The nanobody in this tutorial covers a patch of helices, strands and loops on its target, the YitH acetyltransferase (GNAT) domain-containing protein from Nitrobacteraceae. Every structure and every shift in binding described here comes from computation, not experiment.

Target: MTSLARPTSSDLAIETMIGLARLATSHPIIVAGADSLLLHRDLHRRGYLRCATASGLYVRRGQYCAALIAGDRTLQAIEASIVSASRFLGATATIVVAIQSDEKGIGHKVRSRLEQLGFRIEAGVRCPSAFLLSAYRCNFASVGKAA

Starting nanobody: QVQLVESGGGLVQAGDSLRLSCAASGRSISSFLMAWFRQAPGKEREFVAAIFARNGIAYYADSVRGRFTISKDNAKNTVNLRMNSLKSEDTAIYYCAAFEVILPDGKGLEDAKDYWGQGTQVTVSS

Backbone model:
Amino acid sequence: MTSLARPTSSDLAIETMIGLARLATSHPIIVAGADSLLLHRDLHRRGYLRCATASGLYVRRGQYCAALIAGDRTLQAIEASIVSASRFLGATATIVVAIQSDEKGIGHKVRSRLEQLGFRIEAGVRCPSAFLLSAYRCNFASVGKAA
Amino acid sequence: QVQLVESGGGLVQAGDSLRLSCAASGRSISSFLMAWFRQAPGKEREFVAAIFARNGIAYYADSVRGRFTISKDNAKNTVNLRMNSLKSEDTAIYYCAAFEVILPDGKGLEDAKDYWGQGTQVTVSS
């Protein structure tokens, strides 16, 4: 019971994830990880109504501009959530991962996984409840207006 | 190694305004997500407002949105919290915090630290 007492619903963590991803209420957002239902509820309460879980029910690939991932406690679970959510992201997208594990080197391993999926790390922020890692993927077709 | 010193707290009446300041030394605030937290007696410390000092993106807890404004002054290395329409429920010790922002080079991802000030008391009498 008490180990479940620290949801991200009113914490700095969810507001920082929103800020790191520069989310507007009009943005389509995919949520994943063990806390995906809590993230969904909290985003809805804040007016982010275009939010879906990565559960696969009527969730369309490539339709989402951002993913928020939280609640996973192992590298393997975090990586699985990243892979699952990334399928629904467009070519230009932001992903924010809440790393809530004390495993040594986990941040670098998560970074490596994100880079393998085409993301570049934008920022990391240590909050009281998690290390938040933000990354973006941008289609180079828009670079320098060369297209 | 950042030191944070809050100032501007005090005793005010409900409906009054108050401005808190957080002076940072040792490092530029541009390296941090700067935040205000508060703790009322018998309650857990709660988030109030935060600002990415590098780009000025700010956000607020629901209980203070519309009444409080967080701002930064990178040249003075300070962060401020303007509190309007104060209520008795705003009575608390207010803490400045700095959460290190790690940029794209990836160095020190797990070494990111948080820093806290000593707090300043705000008391709102009805």

Numbering runs sequentially along each chain, without an antibody scheme. Edits are always to the binder, and each variant is built on and compared with the baseline, the best design so far.

Problem: In CDR3, P104 touches target E122 and R111, D105 grazes R111, and E110 hydrogen-bonds to the backbone of target G105 and I106. What do P104→G, D105→G and E110→D do?

Solution: They are predicted to strengthen binding and enter the baseline. The backbones of binder G104 and G105 bond to target E122 and R111, respectively, while D110 bonds to target G107 and rests on H108. Glycine may help the loop settle along the strand, though no edit is tested alone.

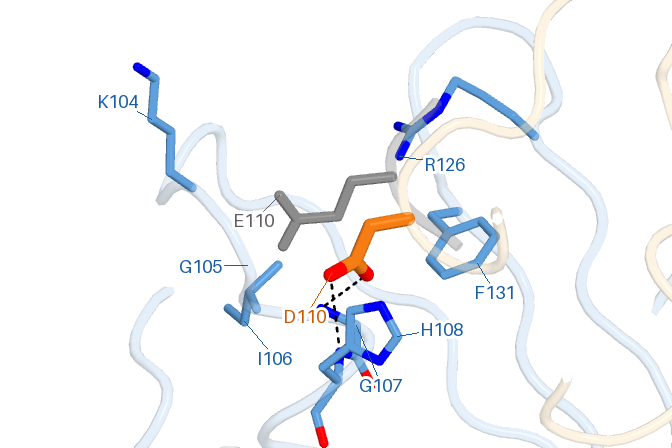
E110→D near target G105, I106, G107 and H108, with the old side chain gray, the new one orange and target residues blue. Each close-up shows one of several predicted models, with close polar atoms joined by dashes; the text follows the consensus of the predictions, so the two can differ.

Problem: Y59 in CDR2 lies against E15 and T16 on a target helix. How does Y59→R fare?

Solution: This edit is predicted to be highly beneficial and is kept. R59 forms a salt bridge with target E15 and leans on I18. Arginine probably suits the spot by pairing a positive tip with a long stem that can pack.

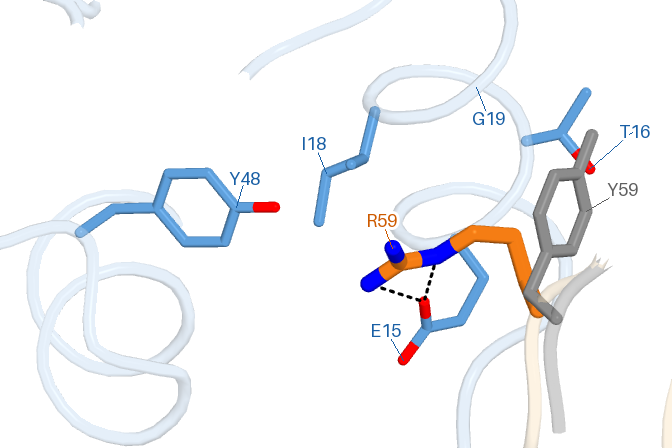
Y59→R with target E15, T16 and I18.

Problem: N55 in CDR2 skims target R22, and L109 in CDR3 sits on target F131 and L133. What follows from N55→D with L109→N?

Solution: The pair is predicted to weaken binding greatly. D55 finds no lasting partner, and N109 keeps F131 but loses L133. Putting a polar amide on a hydrophobic patch is a plausible cost.

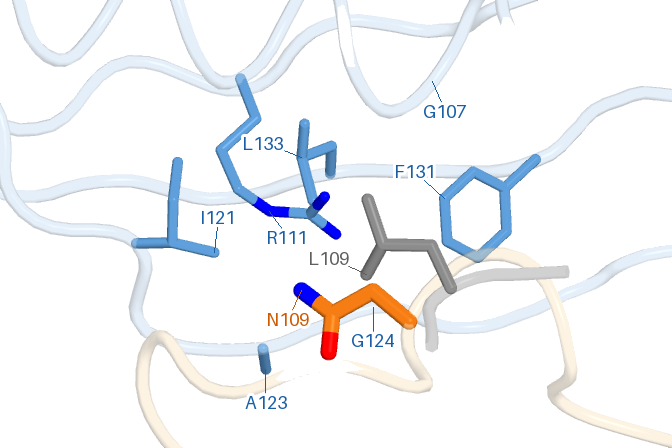
L109→N with target F131 and L133.

Problem: In CDR3, E100 brushes target G124, V125 and R126, and L103 brushes E122 and A123. What comes of E100→L and L103→T?

Solution: The variant is predicted to be about neutral, so the baseline stands. Both replacements stay at the margin, suggesting that these side chains contribute little.

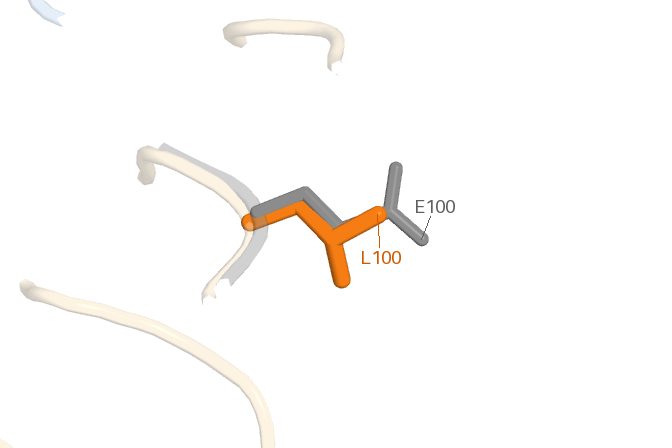
E100→L, with no target residue near enough to draw.

Problem: In CDR3, F99 rests on target L12 and P128, while D114 has no regular partner. What is the effect of F99→N with D114→T?

Solution: The edits are predicted to be beneficial, and both are carried forward. N99 makes only light contact, but T114 and the backbone of binder E100 now hydrogen-bond to the backbone of target R126. Losing the bulky ring may let the loop fit the strand better, although the credit cannot be divided.

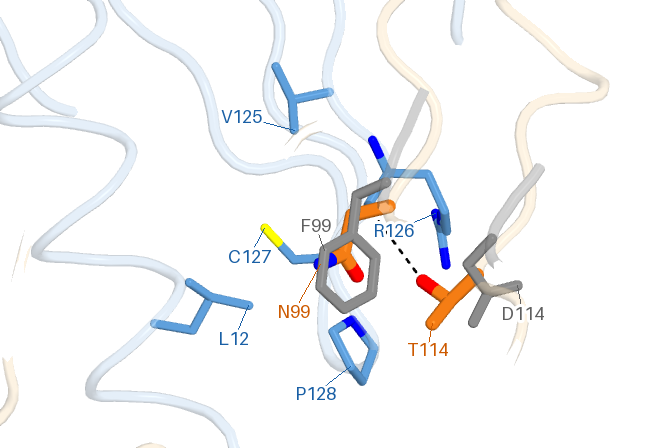
F99→N and D114→T with target L12, R126 and P128.

Problem: N99 lies loosely by target L12, R126, C127 and P128, and K113 in CDR3 grazes R126. How do N99→Q and K113→W compare?

Solution: They are predicted to be strongly deleterious. The variant has no reliable modelled placement, so contacts cannot explain the loss.

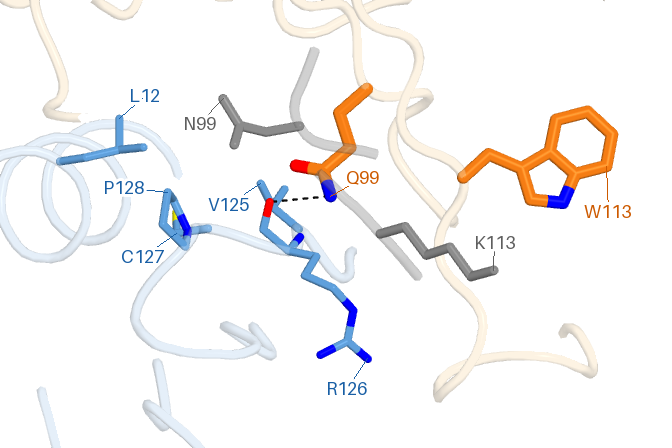
N99→Q and K113→W with target L12, R126 and P128.

Problem: L33 in CDR1 meets target T16 and V125, while L103 and K113 skim the target strands. What happens with L33→Y, L103→V and K113→E?

Solution: Predicted binding weakens sharply. Y33 keeps both partners and adds target L12, while V103 and E113 remain peripheral. The ring may be too bulky, but the contacts show no clear cause.

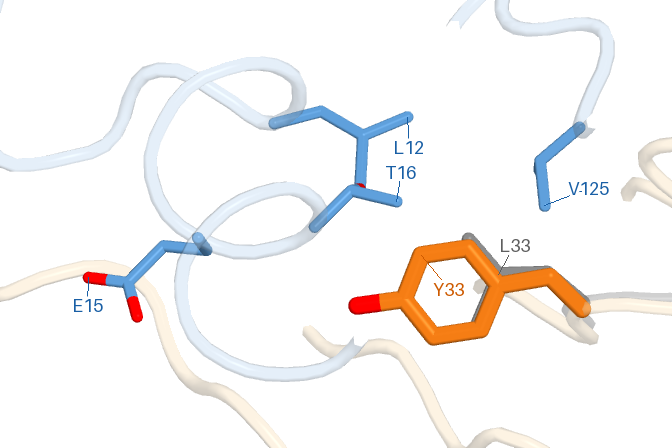
L33→Y with target L12, T16 and V125.

Problem: F52 in CDR2 covers target L20 and V125, and V101 in CDR3 also touches V125. What do F52→N and V101→R bring?

Solution: A large loss of binding is predicted, with no trustworthy arrangement of the complex. Polar and charged groups probably make poor substitutes on this greasy surface.

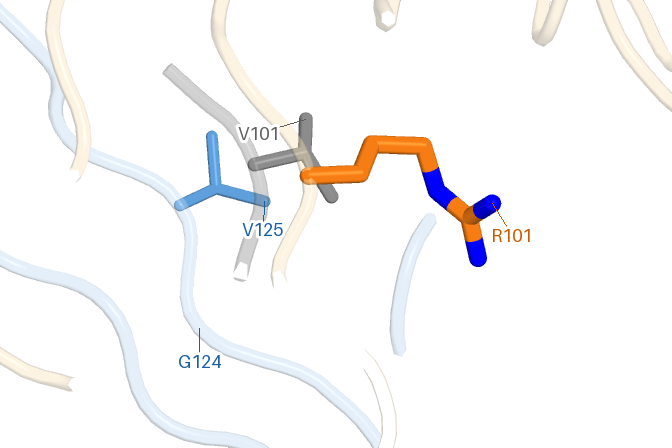
V101→R with target G124 and V125.

Problem: R59 pairs with target E15, and the backbones of I102 and G104 bond to target G124 and E122. Where do R59→T, I102→E and G104→R lead?

Solution: Together they are predicted to weaken binding severely. T59 lacks the salt bridge, and although E102 keeps its backbone bond, R104 loses its own and approaches the positive target R120. Lost attraction and new repulsion may both contribute.

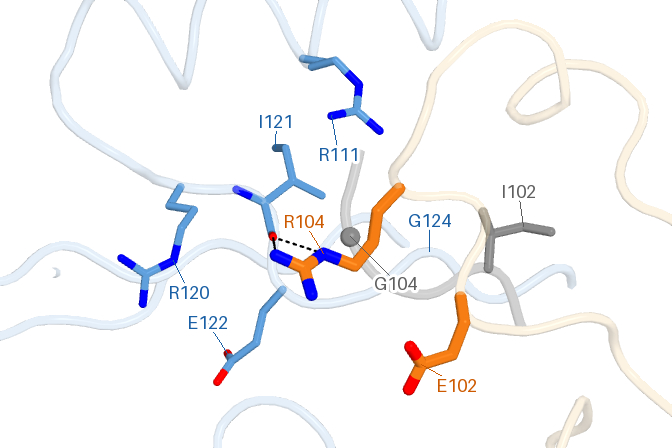
G104→R and I102→E with target R120, E122 and G124.

Problem: F52 spans target L20 and V125, and N99 just reaches L12 and P128. What results from F52→S with N99→H?

Solution: This variant is predicted to be deleterious. H99 packs against target L12 and P128 and bonds to the R126 backbone, but S52 has no consistent contact. Losing the ring's hydrophobic cover probably outweighs those gains.

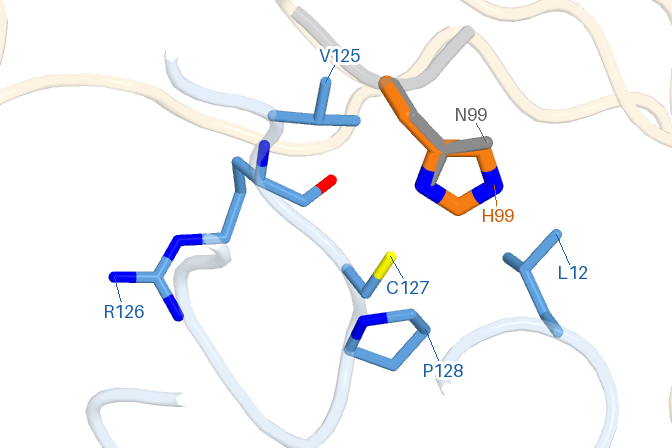
N99→H with target L12, R126 and P128.

Problem: D110 hydrogen-bonds to the backbone of target I106 and G107, and T114 to that of R126. How do D110→A and T114→S affect binding?

Solution: They are predicted to weaken it. Both new residues only brush the target, and the hydrogen bonds disappear. Alanine has no polar group to offer, and serine may be held less firmly than branched threonine.

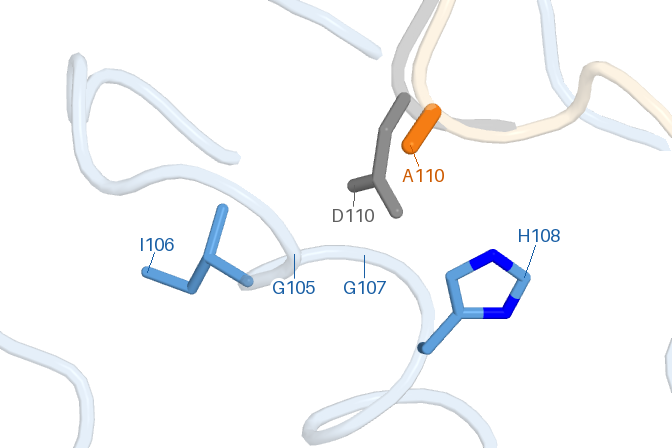
D110→A with target I106, G107 and H108.

Problem: In CDR3, G106 grazes target H108, L109 now lies on H108, R111 and F131, and A112 touches F131. What do G106→L, L109→H and A112→Q yield?

Solution: The trio is predicted to be very deleterious. L106 and Q112 reach more of the target, but H109 leaves R111, and binder G105 loses its bond to that residue. Added bulk may displace the loop.

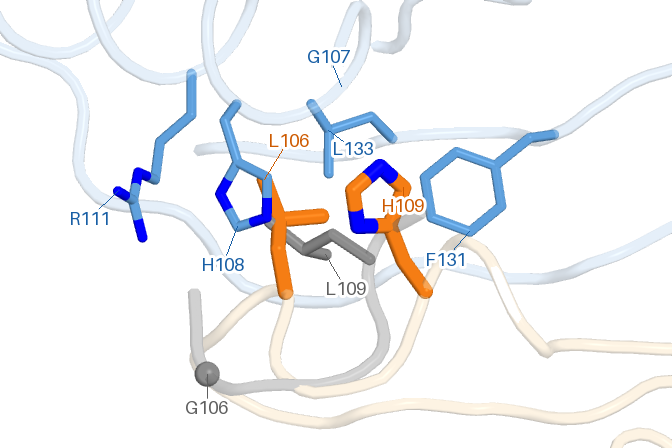
L109→H and G106→L with target H108, R111 and F131.

Problem: R59 engages target E15 and I18, while N99 sits lightly by R126 and C127. What changes with R59→K and N99→V?

Solution: Binding is predicted to weaken greatly. K59 keeps the salt bridge but loses I18, V99 presses on R126 and C127, and binder L33 and F52 slip off target V125. The charge pair alone seems insufficient to preserve the fit, though either edit could be responsible.

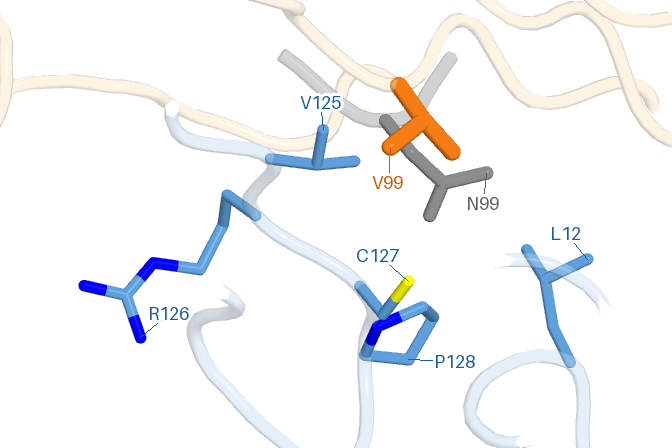
N99→V with target R126 and C127.

Problem: L33 and F52 share target V125 and touch T16 and L20, respectively, while I102 bonds to G124. How do L33→I, F52→M and I102→F perform?

Solution: The prediction is for much weaker binding. F102 retains the backbone bond, but I33 loses T16 and M52 leaves both its partners. All remain hydrophobic, so shape probably matters too.

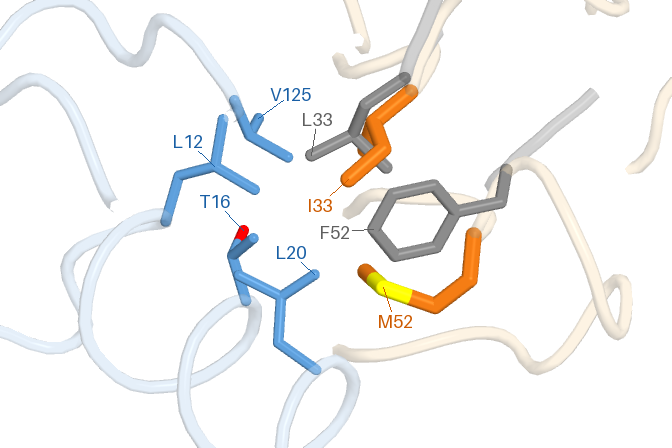
L33→I and F52→M with target T16, L20 and V125.

Problem: F52 rests on target L20 and V125, and E100 pairs its backbone with target R126. What about F52→K and E100→D?

Solution: These edits are predicted to be highly deleterious, and the complex cannot be modelled with confidence. A charged lysine against nonpolar residues is a likely liability, though D100 may share the blame.

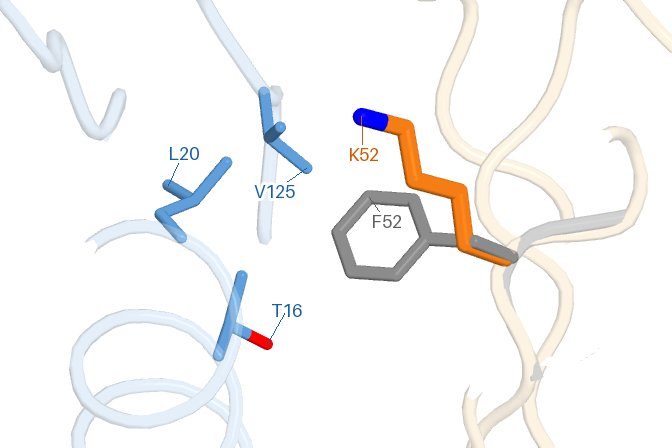
F52→K, laid onto the baseline's pose, with target T16, L20 and V125.

Problem: N99 skims target C127 and its neighbors, and L109 contacts H108, R111 and F131. What is the outcome of N99→E with L109→F?

Solution: Predicted binding falls steeply. E99 meets C127 and F109 spreads onto target G107, I121 and L133, yet binder L33 and F52 lose V125. The larger side chains may shift the nanobody, trading one patch for another.

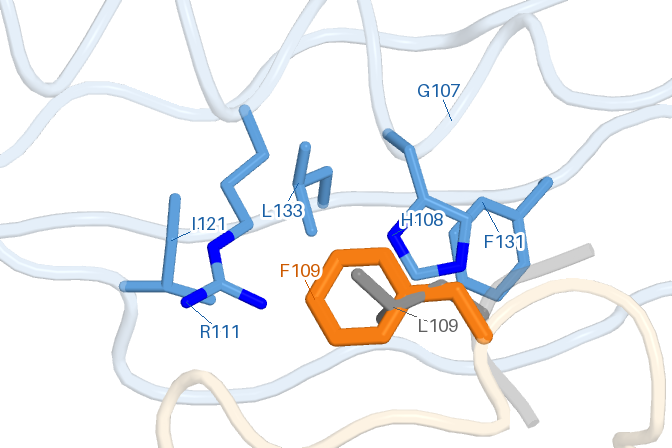
L109→F with target R111, I121, F131 and L133.

The best design overall carries Y59→R, F99→N, P104→G, D105→G, E110→D and D114→T, and is predicted to bind far more strongly than the starting nanobody.

Final nanobody: QVQLVESGGGLVQAGDSLRLSCAASGRSISSFLMAWFRQAPGKEREFVAAIFARNGIARYADSVRGRFTISKDNAKNTVNLRMNSLKSEDTAIYYCAANEVILGGGKGLDDAKTYWGQGTQVTVSS

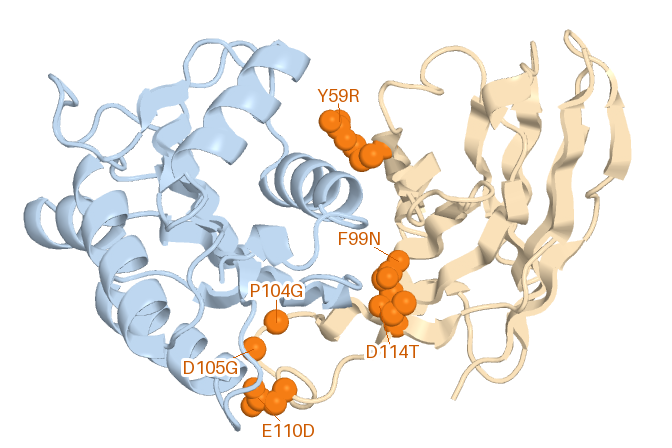
The whole final complex, with the target pale blue, the binder pale orange and side chains that differ from the start as orange spheres.

Against this target, the predictions favor arginine at binder position 59, the only edit tested alone, joining framework R65 in pairing with target E15. They favor hydrophobic side chains of the right shape: L33, F52 and V101 around target V125, framework F37 and F47 on target L12, and L109 on target F131.

In CDR3, they favor backbone pairing from positions 100, 102 and 104 to target R126, G124 and E122, with glycines at 104 and 105 and asparagine at 99. Short polar side chains, D110 and T114, suit the target's exposed backbone.

The predictions argue against polar or charged residues on the hydrophobic patches, positive charge near target R120, and extra bulk at 106 or 109, even when it adds contacts. These cautions are inferences, since each rests on edits made in combination.